Engineer: The target is a thioesterase domain-containing protein from Rhodobacterales: MIAIETAQDFLKDNFAQWILDMGIEVTDMSDDGATLEIPITPHIERVGGIVCGQALSSLADTAMVFACFSAMDGFKPVATTNLETRFLSGAKGERITCAARVIKQGRSLIFCEATLTAMPSARAVASASATFFVPN

The starting design is an 87-residue minibinder: GLPIVTDADQQETVLDAIFDNQDFKDANATIKNKEERTLTLKDKDGKTFTVVMEASYPGDKKPELNYTLTLDVEHDGKLYLFNLIFH

Folding the sequences together gives this model.
């Protein structure tokens, strides 16, 4: 199982600066899942104080990638083949928590889902799903 | 036109056939940003199929990660459309 500190280091070393500028932290790594979190700050809010959809989708994609790393027990190249984000409620609060998990691991396709929750209210603000290809 | 495959098992089989193929590996290693290449490949059963590939990445040198690969595949009378965003 990948340690949280190791996953955080990989994130800092390998992801684009604009992703890192959201303040992403890895808060949990499990056997087939990962939880990532961002603070809600003005640079990811739309006018009116709602977190923009681009930030939510980017967080979900990243979290599901880390769920893939957990399921593979390692950092291999993964390619997002599709990503769907369903926006459920306006995202307000102090932080967004994204819990991602693998729902099916085939030979080279991994199917994931994620739930995005605004904290501290615990309001579900988005759900996401994605498919990843892992070359062998 | 030819039917577009959405079945995950068929998609997985075709992706494996592409990424296991040495001619594809060689093309992927050398393809330039925004270059389109057409490849004729053989699967493990000896069946010929075509791949139109295009890579997208920042800068002059293709990275090992953080690139996008678009694959338009015609295999066995069916179409497969992939947009692979590598992390």
């Amino acid at each position: 199982m990948i340690a949280i500190e190791t996953a955080q280091d990989f994130l800092k070393d390998n992801f684009a600066q604009w992703i890192l500028d959201m303040g992403i932290e890895v808060t949990d790594m499990s056997d087939d899942g990962a939880t990532l979190e961002i603070p809600i700050t003005p640079h990811i809010e739309r006018v009116g104080g709602i977190v923009c959809g681009q930030a939510l989708s980017s967080l979900a994609d990243t979290a599901m990638v880390f769920a893939c790393f957990s399921a593979m027990d390692g950092f291999k190249p993964v390619a997002t083949t599709n990503l769907e984000t369903r926006f459920l409620s306006g995202a307000k609060g102090e932080r967004i928590t994204c819990a991602a998990r693998v729902i099916k691991q085939g030979r080279s396709l991994i199917f994931c889902e994620a739930t995005l929750t605004a904290m501290p209210s615990a309001r579900a603000v988005a759900s996401a799903s994605a498919t990843f290809f892992v070359p062998n | 036109g030819l039917p577009i495959v959405t079945d995950a098992d068929q998609q997985e089989t075709v992706l494996d056939a592409i990424f296991d193929n040495q001619d594809f590996k060689d093309a992927n290693a050398t393809i330039k940003n925004k270059e389109e290449r057409t490849l004729t490949l053989k699967d493990k059963d000896g069946k010929t199929f075509t791949v139109v590939m295009e890579a997208s990445y920042p800068g002059d040198k293709k990275p090992e990660l953080n690139y996008t690969l678009t694959l338009d595949v015609e295999h066995d009378g069916k179409l497969y459309l992939f947009n692979l965003i590598f992390h």

How do they meet?

Analyst: Every structure and binding outcome here is computed, not measured. The binder's first helix sets Glu12 and Asp16 against the target's Arg107 loop, and Leu15 and Phe19 against target Phe133. Binder residues 84 to 87 run alongside target Val78 to Thr81, making backbone hydrogen bonds.

Engineer: The first step changes binder Glu12 to Tyr, Phe19 to Met and His87 to Met. What happens?

Analyst: Glu12 forms a salt bridge with target Arg107 and hydrogen bonds to the backbone of Arg107, Ser108 and Leu109. Phe19 rests on target Phe133 and Pro135, while His87 touches Val65 and bonds to Val78 and Thr80. The variant ranks far worse, with no reliable pose, and no single substitution can be blamed.

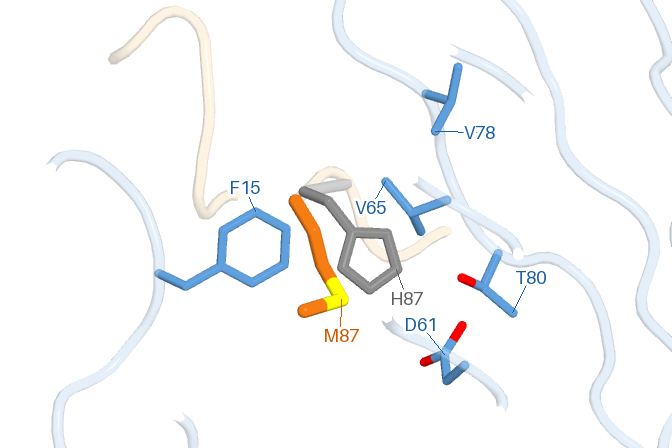
His87 to Met near target Val65 and Thr80, with the old side chain gray, the new orange and target residues blue. Dashes in these pictures mark polar contacts in a single prediction; the text follows the consensus of the predictions, so the two can differ.

Engineer: What about Phe86 to Tyr?

Analyst: Phe86 lies against target Ala79 and Pro135. Tyr is computed to be strongly unfavorable, leaving the binder's placement uncertain. Its hydroxyl may suit this nonpolar patch poorly.

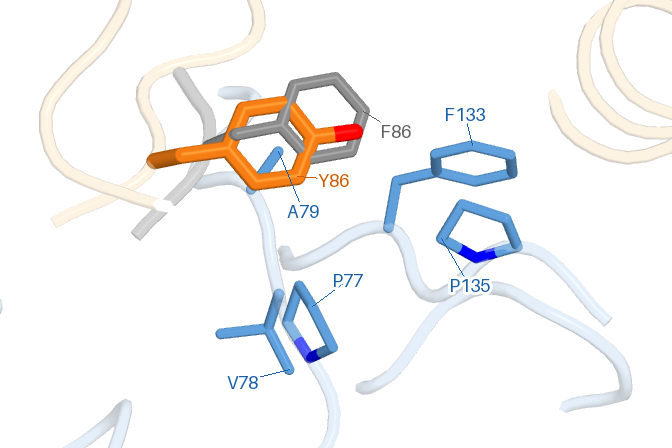
Phe86 to Tyr beside target Ala79 and Pro135.

Engineer: And His87 to Gln?

Analyst: The histidine touches target Val65 and bonds to Thr80. Gln ranks worse. It bonds to target Asp61 and Thr80 but leaves Val65, suggesting that polar contacts cannot replace the ring's packing.

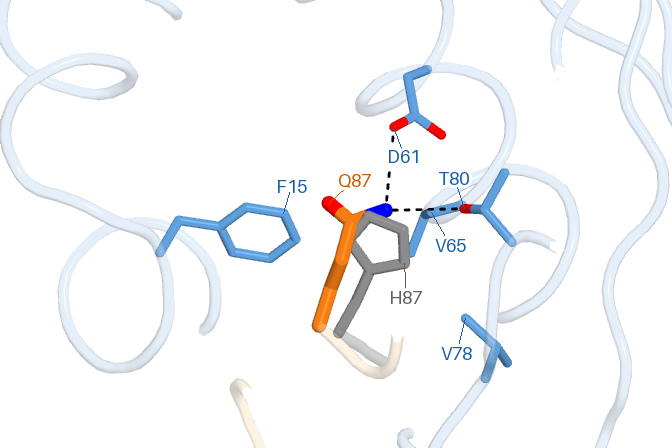
His87 to Gln among target Asp61, Val65 and Thr80.

Engineer: How do Phe19 to Met, Ile85 to Tyr and His87 to Leu fare together?

Analyst: Phe19 covers target Phe133 and Pro135, Ile85 pairs with the Thr80 backbone, and His87 meets Val65 and Thr80. The combination scores far below the start, and no dependable pose emerges to explain why.

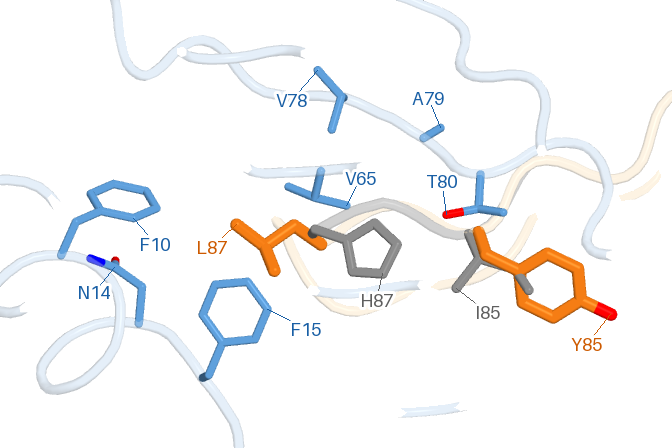
His87 to Leu and Ile85 to Tyr near target Val78 and Thr80.

Engineer: And His87 to Leu alone?

Analyst: Replacing that same ring at target Val65 and Thr80 is predicted to destabilize the complex. Leu keeps the backbone bond to target Val78 and touches Phe15, which apparently does not repay the loss of both ring contacts.

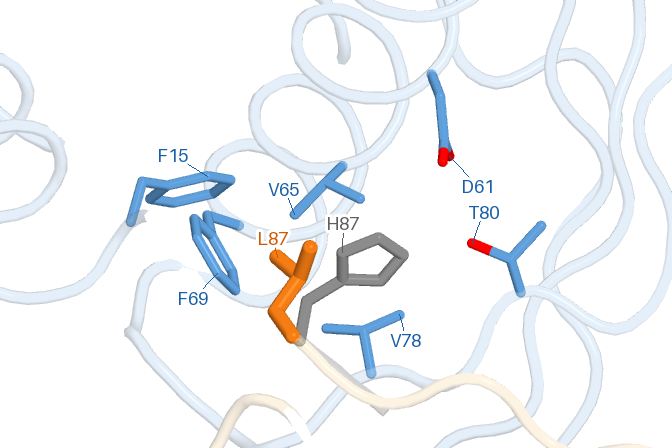
His87 to Leu with target Phe15, Val65 and Thr80.

Engineer: What does Glu12 to Asp do?

Analyst: Glu12 engages target Arg107 and the surrounding backbone. Asp ranks far worse and cannot be placed with confidence. The charge is unchanged, so the shorter reach is the likely problem.

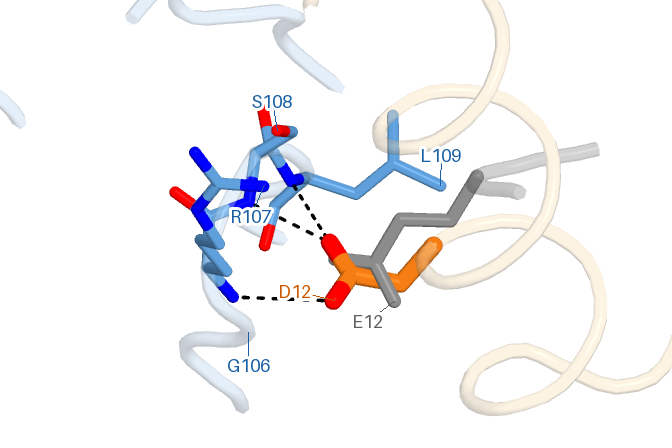
Glu12 to Asp at target Arg107, Ser108 and Leu109.

Engineer: Next come Glu12 to Lys and Leu15 to Glu.

Analyst: Glu12 pairs with target Arg107, and Leu15 leans on Phe133. This step is computed to be very unfavorable, with no trustworthy geometry. Repulsion from the arginine and a charge against the aromatic ring could each contribute.

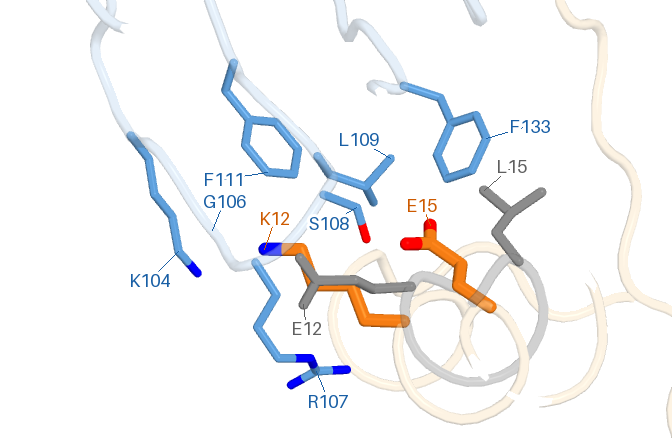
Glu12 to Lys and Leu15 to Glu, overlaid on the earlier pose near target Arg107 and Phe133.

Engineer: What about Glu12 to Met with Asn83 to Thr?

Analyst: Glu12 bonds into the target loop, whereas Asn83 only grazes target Thr80 and Thr81. The pair scores far below the start, without a settled pose. Met has length but no carboxylate, a plausible cause, though not an isolated one.

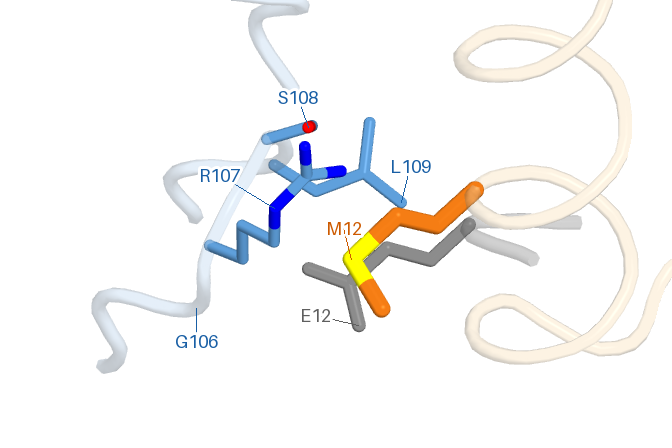
Glu12 to Met beside target Gly106 to Leu109.

Engineer: And Glu12 to Asn, Thr13 to Tyr and His87 to Leu?

Analyst: Glu12 and Thr13 both bond to target Arg107, and His87 to Thr80. The variant ranks far worse, and its docking is uncertain, perhaps because two regions are disturbed at once. The start remains the parent sequence.

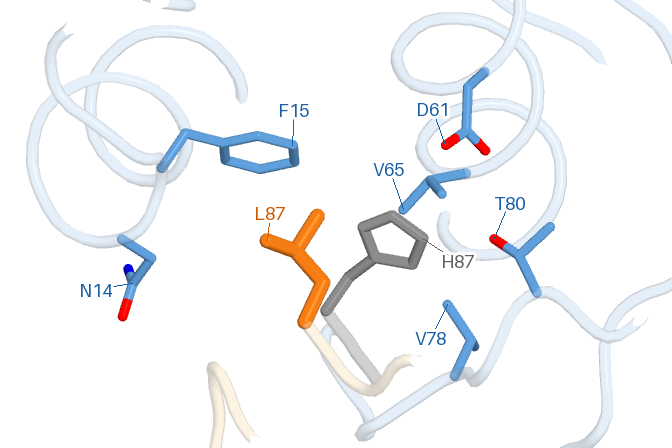
His87 to Leu near target Phe15, Asp61 and Thr80.

Engineer: How about Ile85 to Ser with Phe86 to Trp?

Analyst: Ile85 pairs with the backbone of target Thr80, and Phe86 touches Ala79 and Pro135. This ranks better and becomes the parent sequence. Ser85 keeps the backbone bond, while Trp86 adds target Pro77, Val78 and Phe133. Binder Leu84 trades Phe133 for Ala79. The broader ring probably covers the nonpolar patch more fully, although the substitutions are not separated.

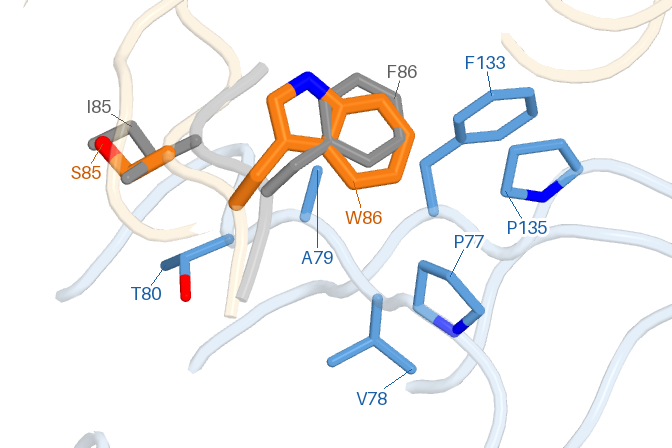
Phe86 to Trp and Ile85 to Ser with target Pro77, Thr80 and Phe133.

Engineer: What follows from Leu15 to Val?

Analyst: Leu15 contacts target Phe133. Val is predicted to destabilize the complex greatly, and no clear pose remains. A shorter, beta-branched residue may miss the ring or suit the helix less well.

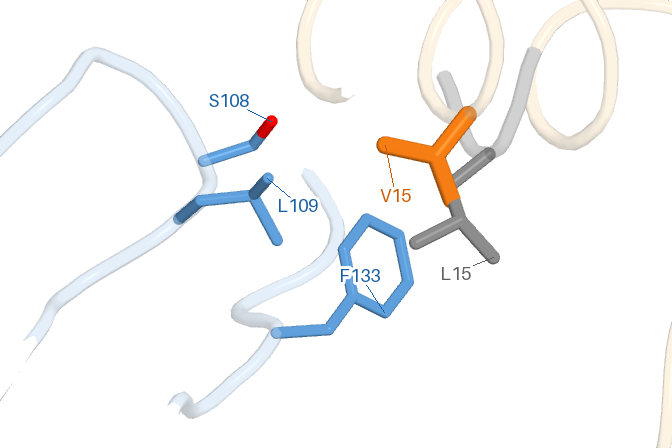
Leu15 to Val near target Leu109 and Phe133.

Engineer: And Leu65 to Arg?

Analyst: Leu65, in a binder loop, touches target Pro77. Arg is computed to be favorable and is carried forward. It keeps Pro77, reaches target Phe10 and bonds to the Phe75 backbone, although binder Glu12 loses packing against Ser108 and His87 a bond to Asp61. A long chain with a polar tip seems useful here.

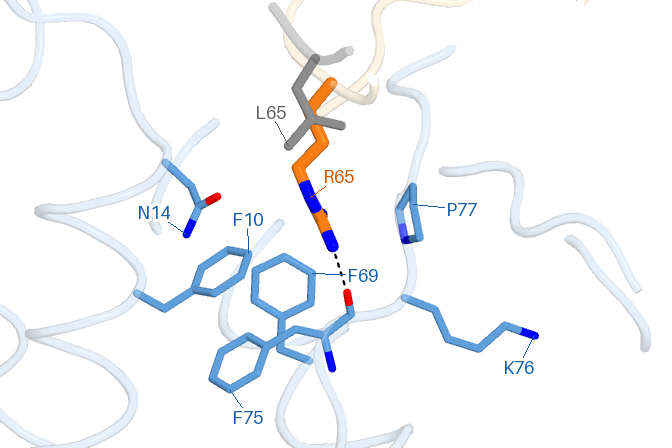
Leu65 to Arg among target Phe10, Phe75 and Pro77.

Engineer: What about Thr13 to Asp, Glu54 to Ser and Ser85 to Tyr?

Analyst: Thr13 now only brushes target Arg107, Glu54 in the second strand has no steady partner, and Ser85 pairs with target Thr80. The variant scores above the parent sequence and replaces it. Asp13 forms a salt bridge with Arg107, Ser54 remains unengaged, and Tyr85 keeps the backbone bond. Binder Arg65 moves from target Phe75 and Pro77 to Asn14, binder Asn66 meets target Ala16, and Leu84 leaves Ala79. The added charge pair may help, but credit belongs to the set.

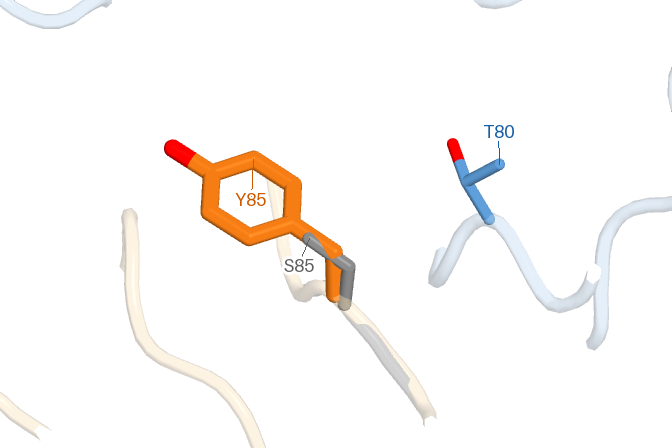
Ser85 to Tyr beside target Thr80.

Engineer: How do Asp16 to Thr and His87 to Phe compare?

Analyst: Asp16 bonds to target Arg107 and Ser108, while His87 touches Phe15 and Val65 and bonds to Thr80. Together they rank far worse. Thr16 retains Ser108 but loses the salt bridge, and Phe87 packs without bonding to Thr80. Either polar loss could matter.

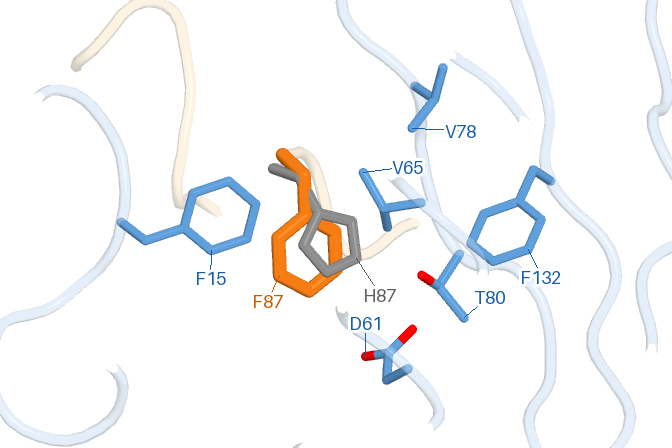
His87 to Phe among target Phe15, Val65 and Thr80.

Engineer: And Arg65 to Pro?

Analyst: Arg65 lies against target Phe10 and bonds to Asn14. Pro scores below the parent sequence. It hardly reaches Asn14, and binder Asn66 loses target Ala16, probably reflecting a shorter side chain and a stiffer loop.

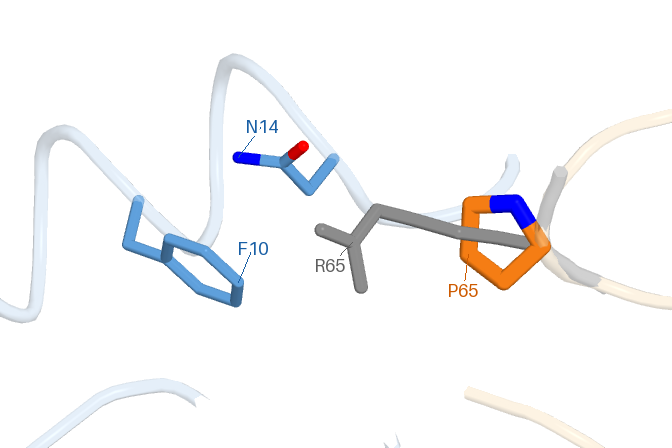
Arg65 to Pro near target Phe10 and Asn14.

Engineer: What about Glu12 to Tyr with Leu84 to Phe?

Analyst: Glu12 holds the target's Arg107 loop, and Leu84 rests on Thr81. The pair is computed to be highly unfavorable, with no credible arrangement. Losing the carboxylate is a likely cause, though bulk at position 84 may contribute.

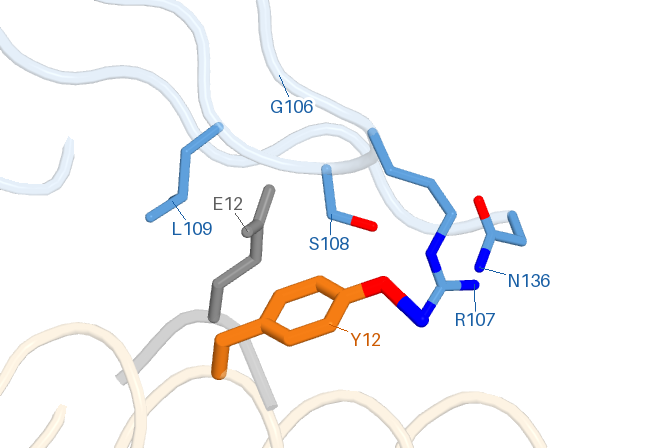
Glu12 to Tyr beside target Arg107 and Ser108.

Engineer: And Glu12 to Ile, Leu15 to Tyr and Leu84 to Ile?

Analyst: The old residues meet target Arg107, Phe133 and Thr81, respectively. This step ranks far worse and leaves the pose unresolved. Ile cannot reproduce the glutamate's hydrogen bonds, but the individual effects are unknown.

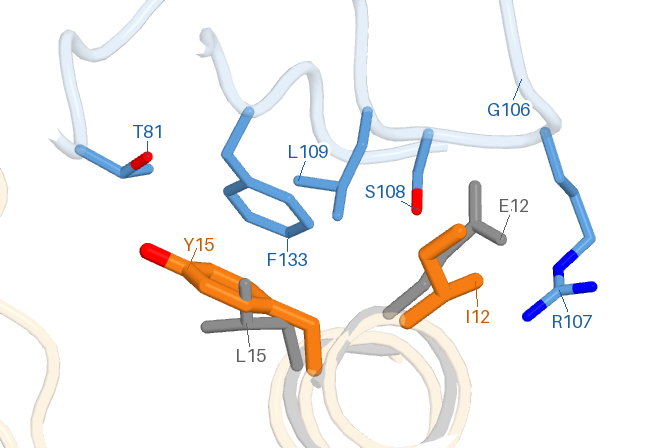
Glu12 to Ile and Leu15 to Tyr, overlaid on the earlier pose near target Arg107 and Phe133.

Engineer: What happens with Asp16 to Glu, Tyr85 to Ile and Trp86 to Phe?

Analyst: Asp16 bonds to target Arg107 and Ser108, Tyr85 pairs with Thr80, and Trp86 spans the nonpolar patch. The variant scores far below the parent sequence. Glu16 and Ile85 preserve those bonds, but Phe86 keeps only Ala79 and Pro135, and the binder loop loses target Asn14 and Ala16. Reduced ring coverage may explain part of the drop.

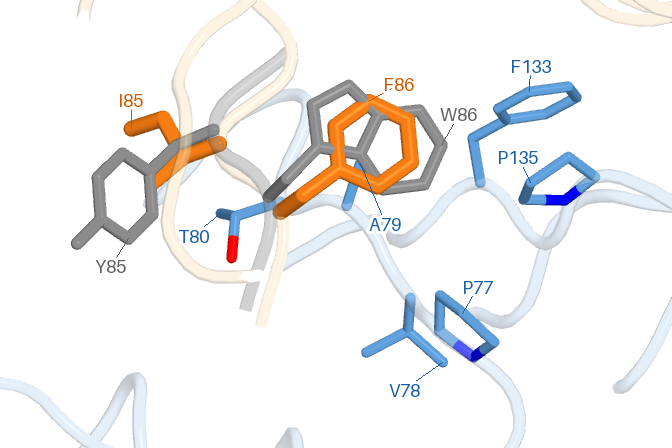
Trp86 to Phe and Tyr85 to Ile near target Ala79, Thr80 and Pro135.

Engineer: Which design comes out on top?

Analyst: The one carrying Asp13, Ser54, Arg65, Tyr85 and Trp86 ranks far better than the start, with a confidently predicted interface: GLPIVTDADQQEDVLDAIFDNQDFKDANATIKNKEERTLTLKDKDGKTFTVVMSASYPGDKKPERNYTLTLDVEHDGKLYLFNLYWH

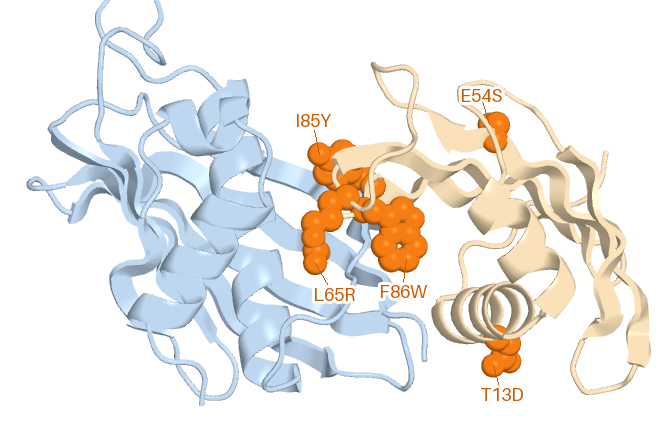
The final complex, with the target pale blue, the binder pale orange and side chains that differ from the start as orange spheres.

Engineer: So what does this target want from a binder?

Analyst: The predictions favor an acidic helix face against target Arg107: Glu at binder position 12, supported by Asp13 and Asp16. They favor Leu15 and Phe19 over target Phe133, and a broad Trp86 across the neighboring nonpolar patch. Position 85 pairs through its backbone with varied side chains, His87 combines packing with a hydrogen bond, and Arg65 supplies reach and a polar tip.

They disfavor shortening Glu12 or Leu15, Tyr at 86, Pro at 65, and Gln or Leu at 87. Every variant lacking Glu12 ranks far worse, although only the Asp substitution isolates that position.